Nanobody substitutions against a bacterial UBP-type domain-containing protein

The nanobody covers a surface of short strands and loops on a bacterial UBP-type domain-containing protein, where exposed tryptophan and tyrosine rings lie among charged side chains. All three CDRs and part of the framework touch it. Every structure and binding change here comes from a computer model rating predicted interfaces, and none is measured.

Target sequence: MPNETCGHIEAITDVRHAATRECAECVKTGARWMHLRTCQSCGVTLCCDSSPNRHASKHARAADHPVIASAEPGERWLYCYPDDAYAEY

Starting nanobody: QVQLQESGGGLVQAGGSLRLSCAASGTTLNVIYDGWYRQAPGKQREWVAGIDRRGRTRYADFVKGRFTISRDNAKNTVFLQMNSLKPEDTAVYYCNRIYKSGGKLIEPWGKGTQVTVSS

A model of the two together, with the target as the first chain:
């Protein structure tokens, strides 16, 4: 059961990767993050849900950008928030 | 909720070995990734190794073949075998798990286990 079916994930042909290793919103206030996620719709890199600010999931909901990729070293996976689906690449 | 507990840390001389364990309580369903991180005093937490759902492993460059991550799904436990330890490996080591639940990614961390490598 490696990958889950999701039209949003299946539409991705080239995974967008982080341009910089920082949360674009956290740096504006000097806040910290735990892990980074890169939005597959617009390419912004934002902090994960174990981070105090949870910018990535908030962005996904607010902008209707369903899929993120992990931006952490050694992690090669995608996640779709509305479909609760993940895929390894 | 999944809770993680690290063990296996301690004091070891340079060149020695330690095996860290990360025991997870709760479900093994929908796990995406398990990782090991470390944090030395006054430094940022840094990634050490990871293992994905398919069992593919990756390591930070500084590992240079000295550490091996593995997982025993039956025991819901992730391991980090650390060989050829150096004083610069001294840090608190944390495990982290990522799993999906209720349309969210849940990313618990353990409380850490101290590894001290003396010269």
């Amino acid at each position: 059961m490696p990958n889950e079916t999701c039209g949003h994930i299946e539409a991705i042909t080239d995974v967008r990767h982080a341009a910089t290793r920082e949360c674009a919103e956290c740096v504006k206030t000097g806040a910290r993050w735990m892990h980074l996620r890169t939005c597959q719709s617009c390419g912004v890199t934002l902090c994960c849900d174990s981070s105090p600010n949870r910018h990535a999931s908030k962005h996904a909901r607010a902008a209707d950008h369903p899929v993120i990729a992990s931006a952490e070293p050694g992690e090669r996976w995608l996640y779709c928030y509305p479909d609760d689906a993940y895929a390894e690449y | 909720q999944v809770q993680l507990q690290e063990s296996g840390g301690g004091l070891v001389q340079a060149g020695g070995s330690l095996r860290l364990s990360c025991a997870a309580s709760g479900t093994t369903l929908n796990v995406i990734y398990d990782g090991w991180y470390r944090q030395a005093p006054g430094k940022q937490r840094e990634w050490v190794a990871g293992i994905d759902r398919r069992g593919r492993t990756r390591y930070a460059d500084f590992v240079k073949g000295r550490f091996t991550i593995s997982r025993d799904n039956a025991k819901n436990t992730v391991f980090l075998q650390m060989n050829s330890l150096k004083p610069e490996d001294t840090a608190v080591y944390y495990c982290n798990r990522i799993y999906k639940s209720g349309g969210k990614l849940i990313e618990p961390w353990g409380k850490g286990t101290q590894v001290t490598v003396s010269s």

Numbering is sequential along each chain. Substituted residues are the binder's, and the residues they contact are the target's. Each candidate is made from and compared with the parent, the best design so far, and its substitutions carry forward only if it becomes the new parent.

1. Ile32Trp/Arg58Glu/Glu107Tyr. Ile32 in CDR1 rests on target Trp77 and Tyr86, and Arg58 in CDR2 lies against Gly74 and the like-charged Arg76. Glu107 in CDR3 hydrogen-bonds to His35 and forms a salt bridge with Arg37. Predicted binding is much weaker. No reliable pose emerges, though crowding by the new rings or loss of the salt bridge could contribute.

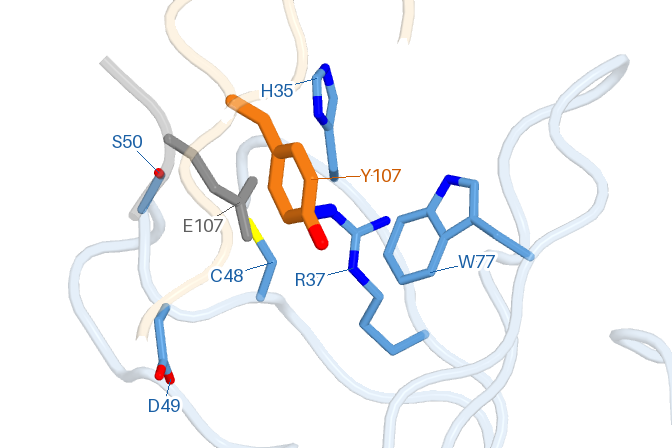
Glu107Tyr near target His35, Arg37 and Trp77, with the old side chain gray, the new one orange and target residues blue. The close-ups each come from a single predicted structure, whose polar contacts are dashed; some don't hold up in repeat predictions, and the text doesn't count them.

2. Ile98Lys/Lys100Tyr. In CDR3, Ile98 touches target Trp77, while Lys100 pairs with Glu4, leans on Tyr79 and hydrogen-bonds to the Asp84 backbone. The result is a large predicted loss, with uncertain placement. A charge at 98 may suit the tryptophan ring less than a hydrophobic side chain does.

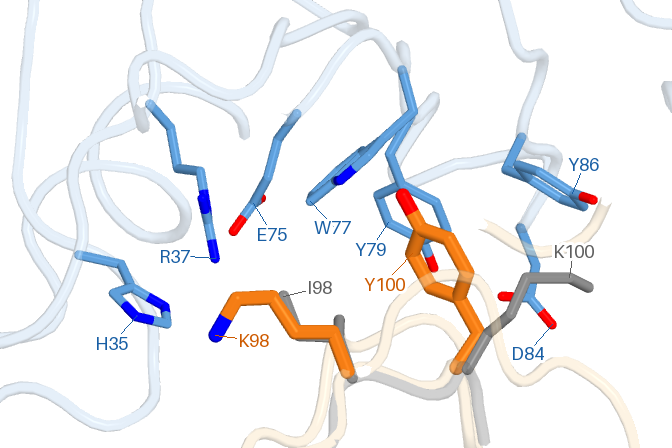
Ile98Lys/Lys100Tyr laid onto the parent's pose, near target Trp77, Tyr79 and Asp84.

3. Arg53Ser/Lys100Phe. Arg53 in CDR2 lies on target Tyr86 and makes a backbone hydrogen bond to Glu88, and Lys100 pairs with Glu4. This candidate is a poorer predicted binder. Its pose is unresolved, but the short serine plausibly gives up cover over Tyr86.

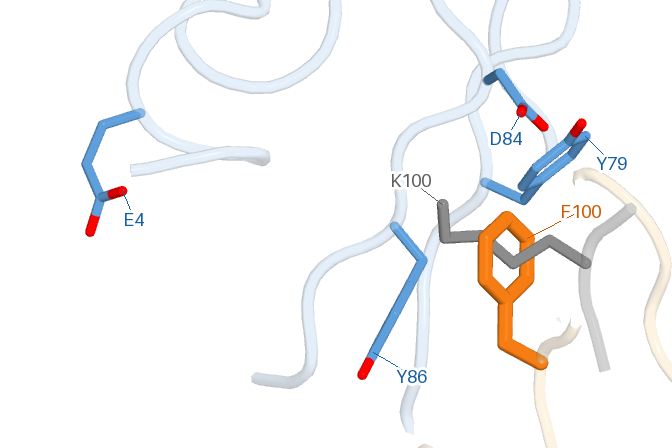
Lys100Phe beside target Glu4, Tyr79, Asp84 and Tyr86.

4. Ile32Ala/Leu105Asp. Ile32 and CDR3's Leu105 both touch target Trp77, and they also reach Tyr86 and Tyr79, respectively. The candidate is far inferior by the score and has no dependable pose. Shrinking one hydrophobic side chain and charging the other probably leaves these rings poorly covered.

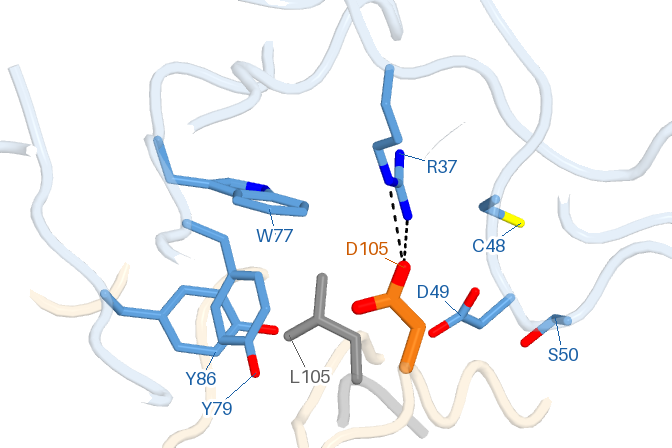
Leu105Asp near target Trp77, Tyr79 and Arg37.

5. Asp52Phe/Lys100Tyr. Asp52 in CDR2 sits against the like-charged target Glu88, and Lys100 bridges to Glu4. Predicted binding is about level, so the parent stays. Phe52 meets Glu75, Arg76, Trp77 and Glu88, while Tyr100 lies on Tyr79, Asp84 and Tyr86. The added packing may be offset by losing the salt bridge and hydrogen bonds elsewhere.

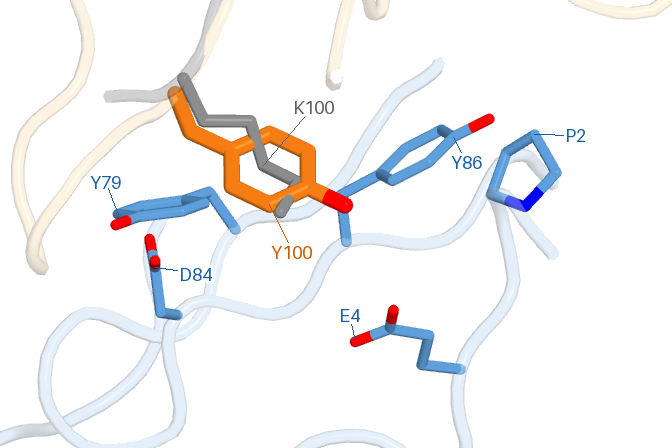
Lys100Tyr beside target Glu4, Tyr79, Asp84 and Tyr86.

6. Asp52Tyr/Arg56Gln/Glu107His. Asp52 adjoins target Glu88, CDR2's Arg56 hydrogen-bonds to the Tyr89 backbone near Arg76, and Glu107 pairs with Arg37. A large predicted loss follows. Two like-charge pairings are removed, but so is the acid facing Arg37, and without a trustworthy pose the cause stays open.

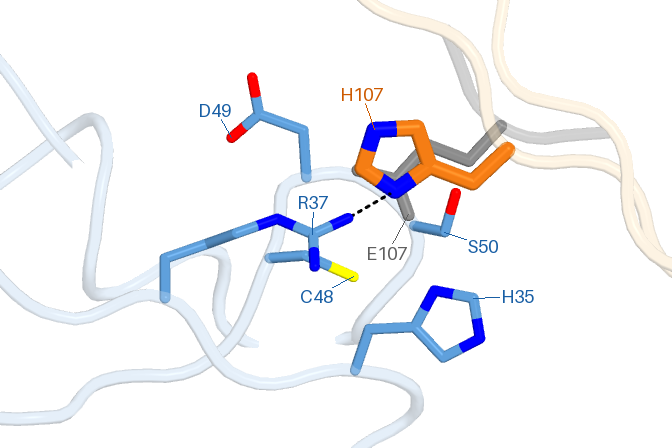
Glu107His near target His35, Arg37 and Asp49.

7. Tyr33Lys/Ile98Arg/Leu105Tyr. Tyr33 in CDR1 touches target Glu75, Ile98 touches Trp77, and Leu105 spans Trp77 and Tyr79. The candidate is a far poorer predicted binder and cannot be placed with confidence. As in candidate 2, a charge beside Trp77 is one possible cause.

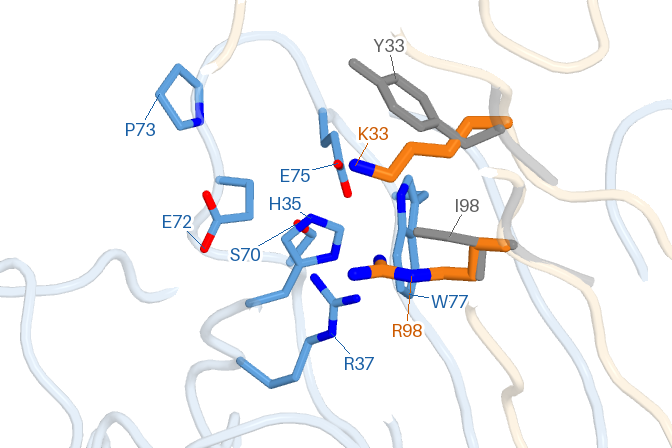
Tyr33Lys/Ile98Arg laid onto the parent's pose, near target Glu75 and Trp77.

8. Asn30Ala/Gly103Phe/Leu105Phe. Asn30 in CDR1 has no steady contact, Gly103 in CDR3 makes a backbone hydrogen bond to target Tyr79, and Leu105 rests on Trp77 and Tyr79. Predicted binding falls sharply, and no clear pose results. The space that fits leucine may not accept a rigid ring.

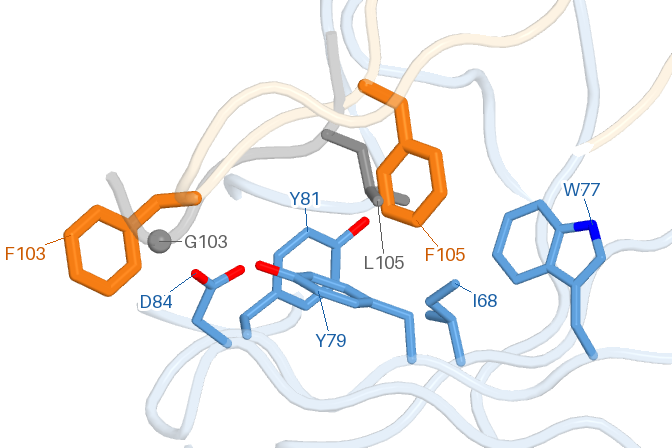
Gly103Phe/Leu105Phe near target Trp77, Tyr79 and Tyr81.

9. Leu105Pro/Glu107Met. Leu105 covers target Trp77 and Tyr79, and Glu107 engages His35 and Arg37. By the score, this candidate is far inferior. The pose is uncertain, but proline could distort CDR3, and methionine cannot form the salt bridge.

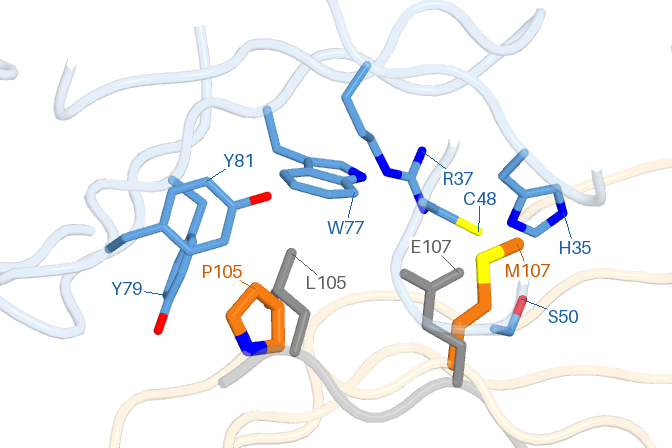
Leu105Pro/Glu107Met laid onto the parent's pose, near target Arg37, Trp77 and Tyr79.

10. Tyr33Asp/Glu107Leu. Tyr33 lies against target Glu75, and Glu107 bonds with His35 and Arg37. Predicted binding is essentially unchanged, and the parent stays. The nanobody adopts a different pose, with Leu107 on Trp77 and Asp33 on Tyr86 near the like-charged Glu88. The tie therefore says little about whether the original pose tolerates either substitution.

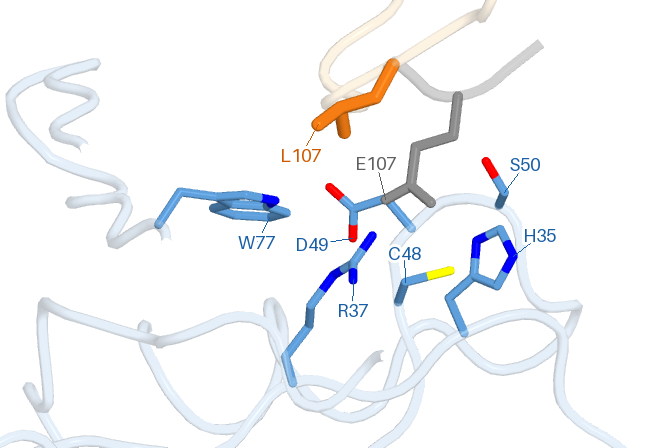
Glu107Leu with target His35, Arg37 and Trp77.

11. Val31Tyr/Arg58Glu. Val31 in CDR1 makes no steady contact, and Arg58 touches target Gly74 and Arg76. Predicted binding is stronger, and this becomes the parent. Glu58 keeps the Gly74 contact and forms a salt bridge with Arg76, while binder Tyr33 gains a hydrogen bond to the Gly74 backbone. Tyr31 makes no steady contact either, so turning repulsion into attraction is the likelier explanation. Arg58Glu also appears in candidate 1, which suggests that the other substitutions drive that loss.

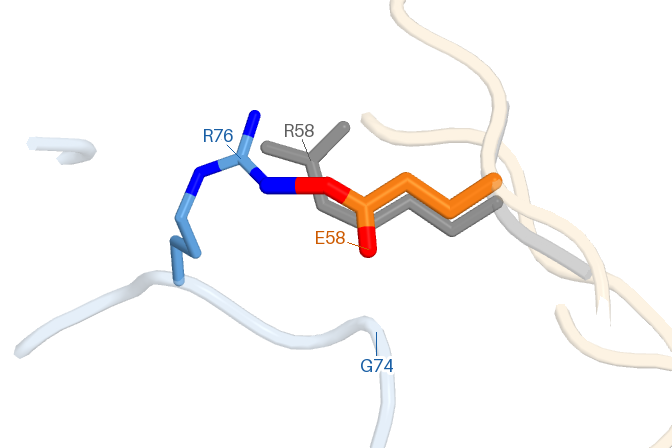
Arg58Glu beside target Gly74 and Arg76.

12. Tyr33Asn/Lys100Phe. Tyr33 now lies on target Gly74 and Glu75 and hydrogen-bonds to the Gly74 backbone, while Lys100 contacts Glu4, Tyr79 and Asp84. The predicted loss is large, with no settled pose. Asparagine may be too small to replace the ring against this target loop.

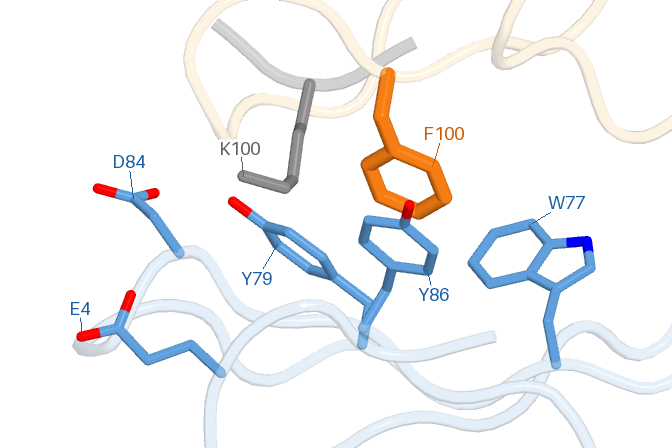
Lys100Phe near target Glu4, Tyr79, Asp84 and Tyr86.

13. Arg56Lys/Leu105Tyr. Arg56 reaches the backbone of target Tyr89, and Leu105 sits on Trp77 and Tyr79. Predicted binding is much weaker, and placement is unreliable. Arg56Lys preserves the charge, so suspicion falls on the larger ring at 105, although it is not tested alone.

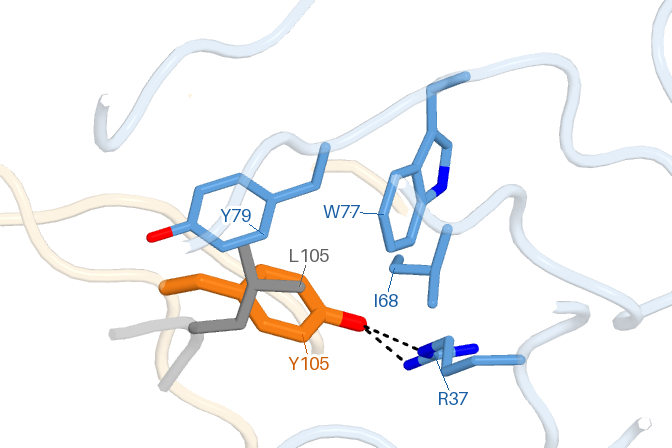
Leu105Tyr beside target Ile68, Trp77 and Tyr79.

14. Glu58Lys/Lys100Met. Glu58 pairs with target Arg76, and Lys100 with Glu4. This is a much poorer predicted binder, lacking a credible pose. Neither salt bridge can form, and a positive charge at 58 probably restores the repulsion from Arg76.

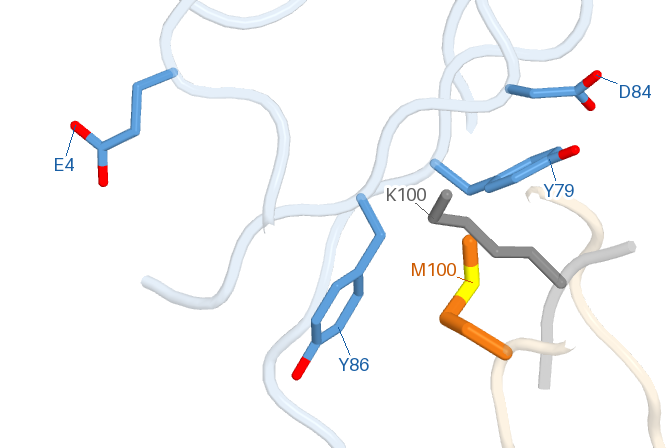
Lys100Met near target Glu4, Tyr79 and Asp84.

15. Tyr33Phe/Lys104Arg. Tyr33 packs against target Gly74 and Glu75 and hydrogen-bonds to Gly74, while Lys104 in CDR3 bonds to Tyr79 through its backbone. The candidate is superior by the score and becomes the parent. Phe33 loses the hydrogen bond but keeps the packing and adds Trp77, suggesting that the ring matters more than the hydroxyl. Arg104 retains the backbone bond, though it approaches the target's like-charged Arg54.

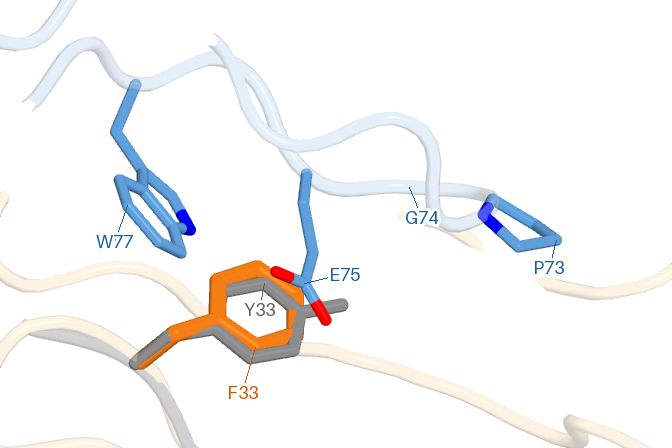
Tyr33Phe beside target Gly74, Glu75 and Trp77.

16. Asp52Ala/Gly103Arg/Arg104Ser. Asp52 adjoins target Glu88, Gly103 makes backbone hydrogen bonds to Tyr79 and Asp84, and Arg104 bonds to Tyr79 near target Arg54. A predicted gain makes this the new parent. Ala52 only grazes Glu88, Arg103 lies on Asp84 and hydrogen-bonds to the Pro82 backbone, and Ser104 hydrogen-bonds to Asp49. Relieving the like-charge pairings may help, even though binder Arg54 loses its salt bridge with Glu88.

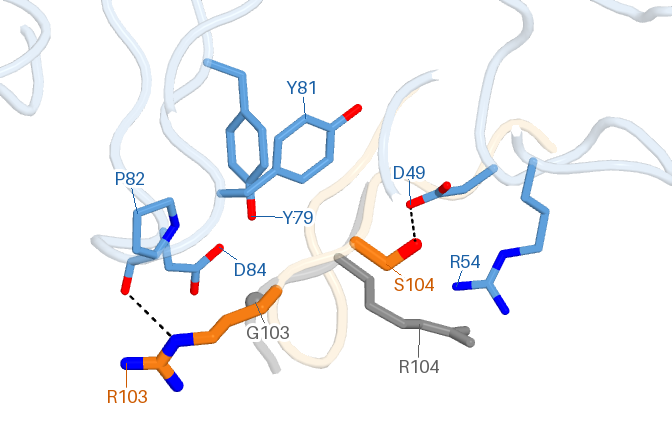
Gly103Arg/Arg104Ser with target Asp49, Arg54, Pro82 and Asp84.

17. Phe33Asn/Ala52Asp/Arg103Gly. Phe33 covers target Gly74 and Glu75, Ala52 just reaches Glu88, and Arg103 engages Pro82 and Asp84. Predicted binding is far weaker. Asn33 touches only Glu75, Asp52 again faces Glu88, and Gly103 trades the Pro82 bond for backbone bonds to Tyr79 and Asp84. Reduced packing and renewed repulsion probably outweigh the salt bridges that binder Arg54 and Arg56 gain with Glu88.

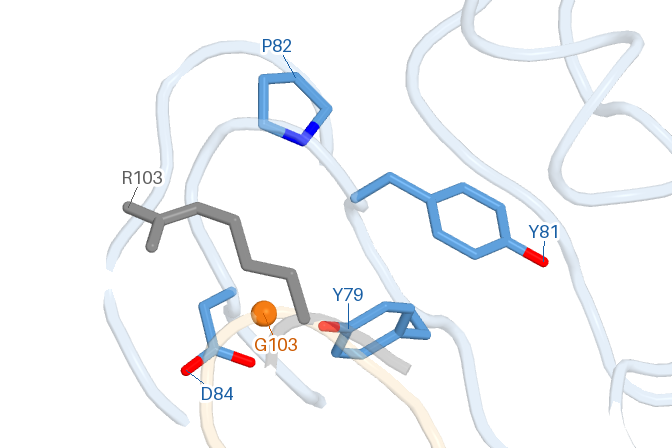
Arg103Gly near target Tyr79, Pro82 and Asp84.

18. Lys100Phe/Ser101Gly. Lys100 contacts target Glu4, Tyr79 and the Asp84 backbone, and neighboring Ser101 has no steady partner. The candidate is a better predicted binder and replaces the parent. Phe100 gives up the salt bridge and lies on Tyr79, Asp84 and Tyr86, while binder Gly101 and Gly102 gain backbone hydrogen bonds to Asp84. Glycine may let the loop settle around the ring. Phe100 also occurs in the losing candidates 3 and 12, so its value appears to depend on the surrounding sequence.

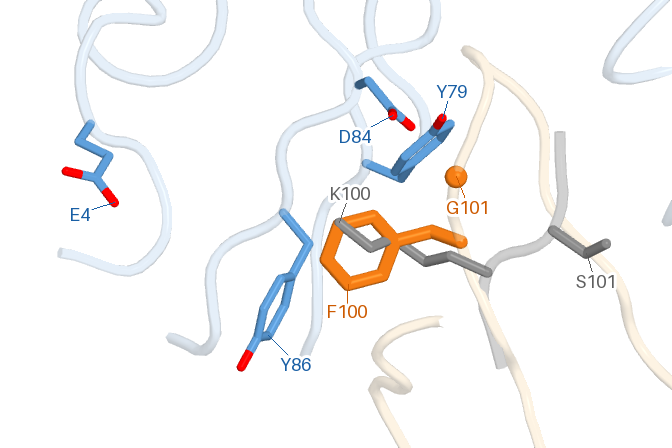
Lys100Phe/Ser101Gly beside target Tyr79, Asp84 and Tyr86.

Candidate 18 is the best design overall, with a confidently modelled interface and much stronger predicted binding than the start. It carries Val31Tyr/Tyr33Phe/Asp52Ala/Arg58Glu/Lys100Phe/Ser101Gly/Gly103Arg/Lys104Ser.

Final nanobody: QVQLQESGGGLVQAGGSLRLSCAASGTTLNYIFDGWYRQAPGKQREWVAGIARRGRTEYADFVKGRFTISRDNAKNTVFLQMNSLKPEDTAVYYCNRIYFGGRSLIEPWGKGTQVTVSS

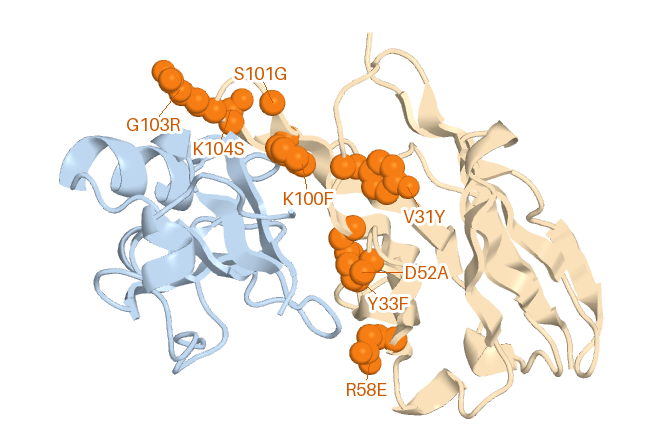
The final complex, with the target pale blue, the binder pale orange and side chains that differ from the start as orange spheres.

No substitution is tested alone, so the target's preferences are inferred. The predictions favor hydrophobic cover over target Trp77, Tyr79 and Tyr86, supplied by binder Ile32, Phe33, Ile98, Phe100 and Leu105. They also favor a glycine-rich CDR3 tip that hydrogen-bonds to target Asp84, with binder Arg103 reaching Pro82. In the framework, binder Tyr37 and Trp109 cover target His35, and Trp47 covers Pro73 and Gly74.

Around this core, the predictions favor a small neutral side chain at binder position 52, an acid at 107 facing target Arg37, and an acid at 58, although its salt bridge with Arg76 is absent from the final model. They argue against charges at 98, replacing Leu105, losing the ring at 33 in this pose, and placing a positive charge at 58.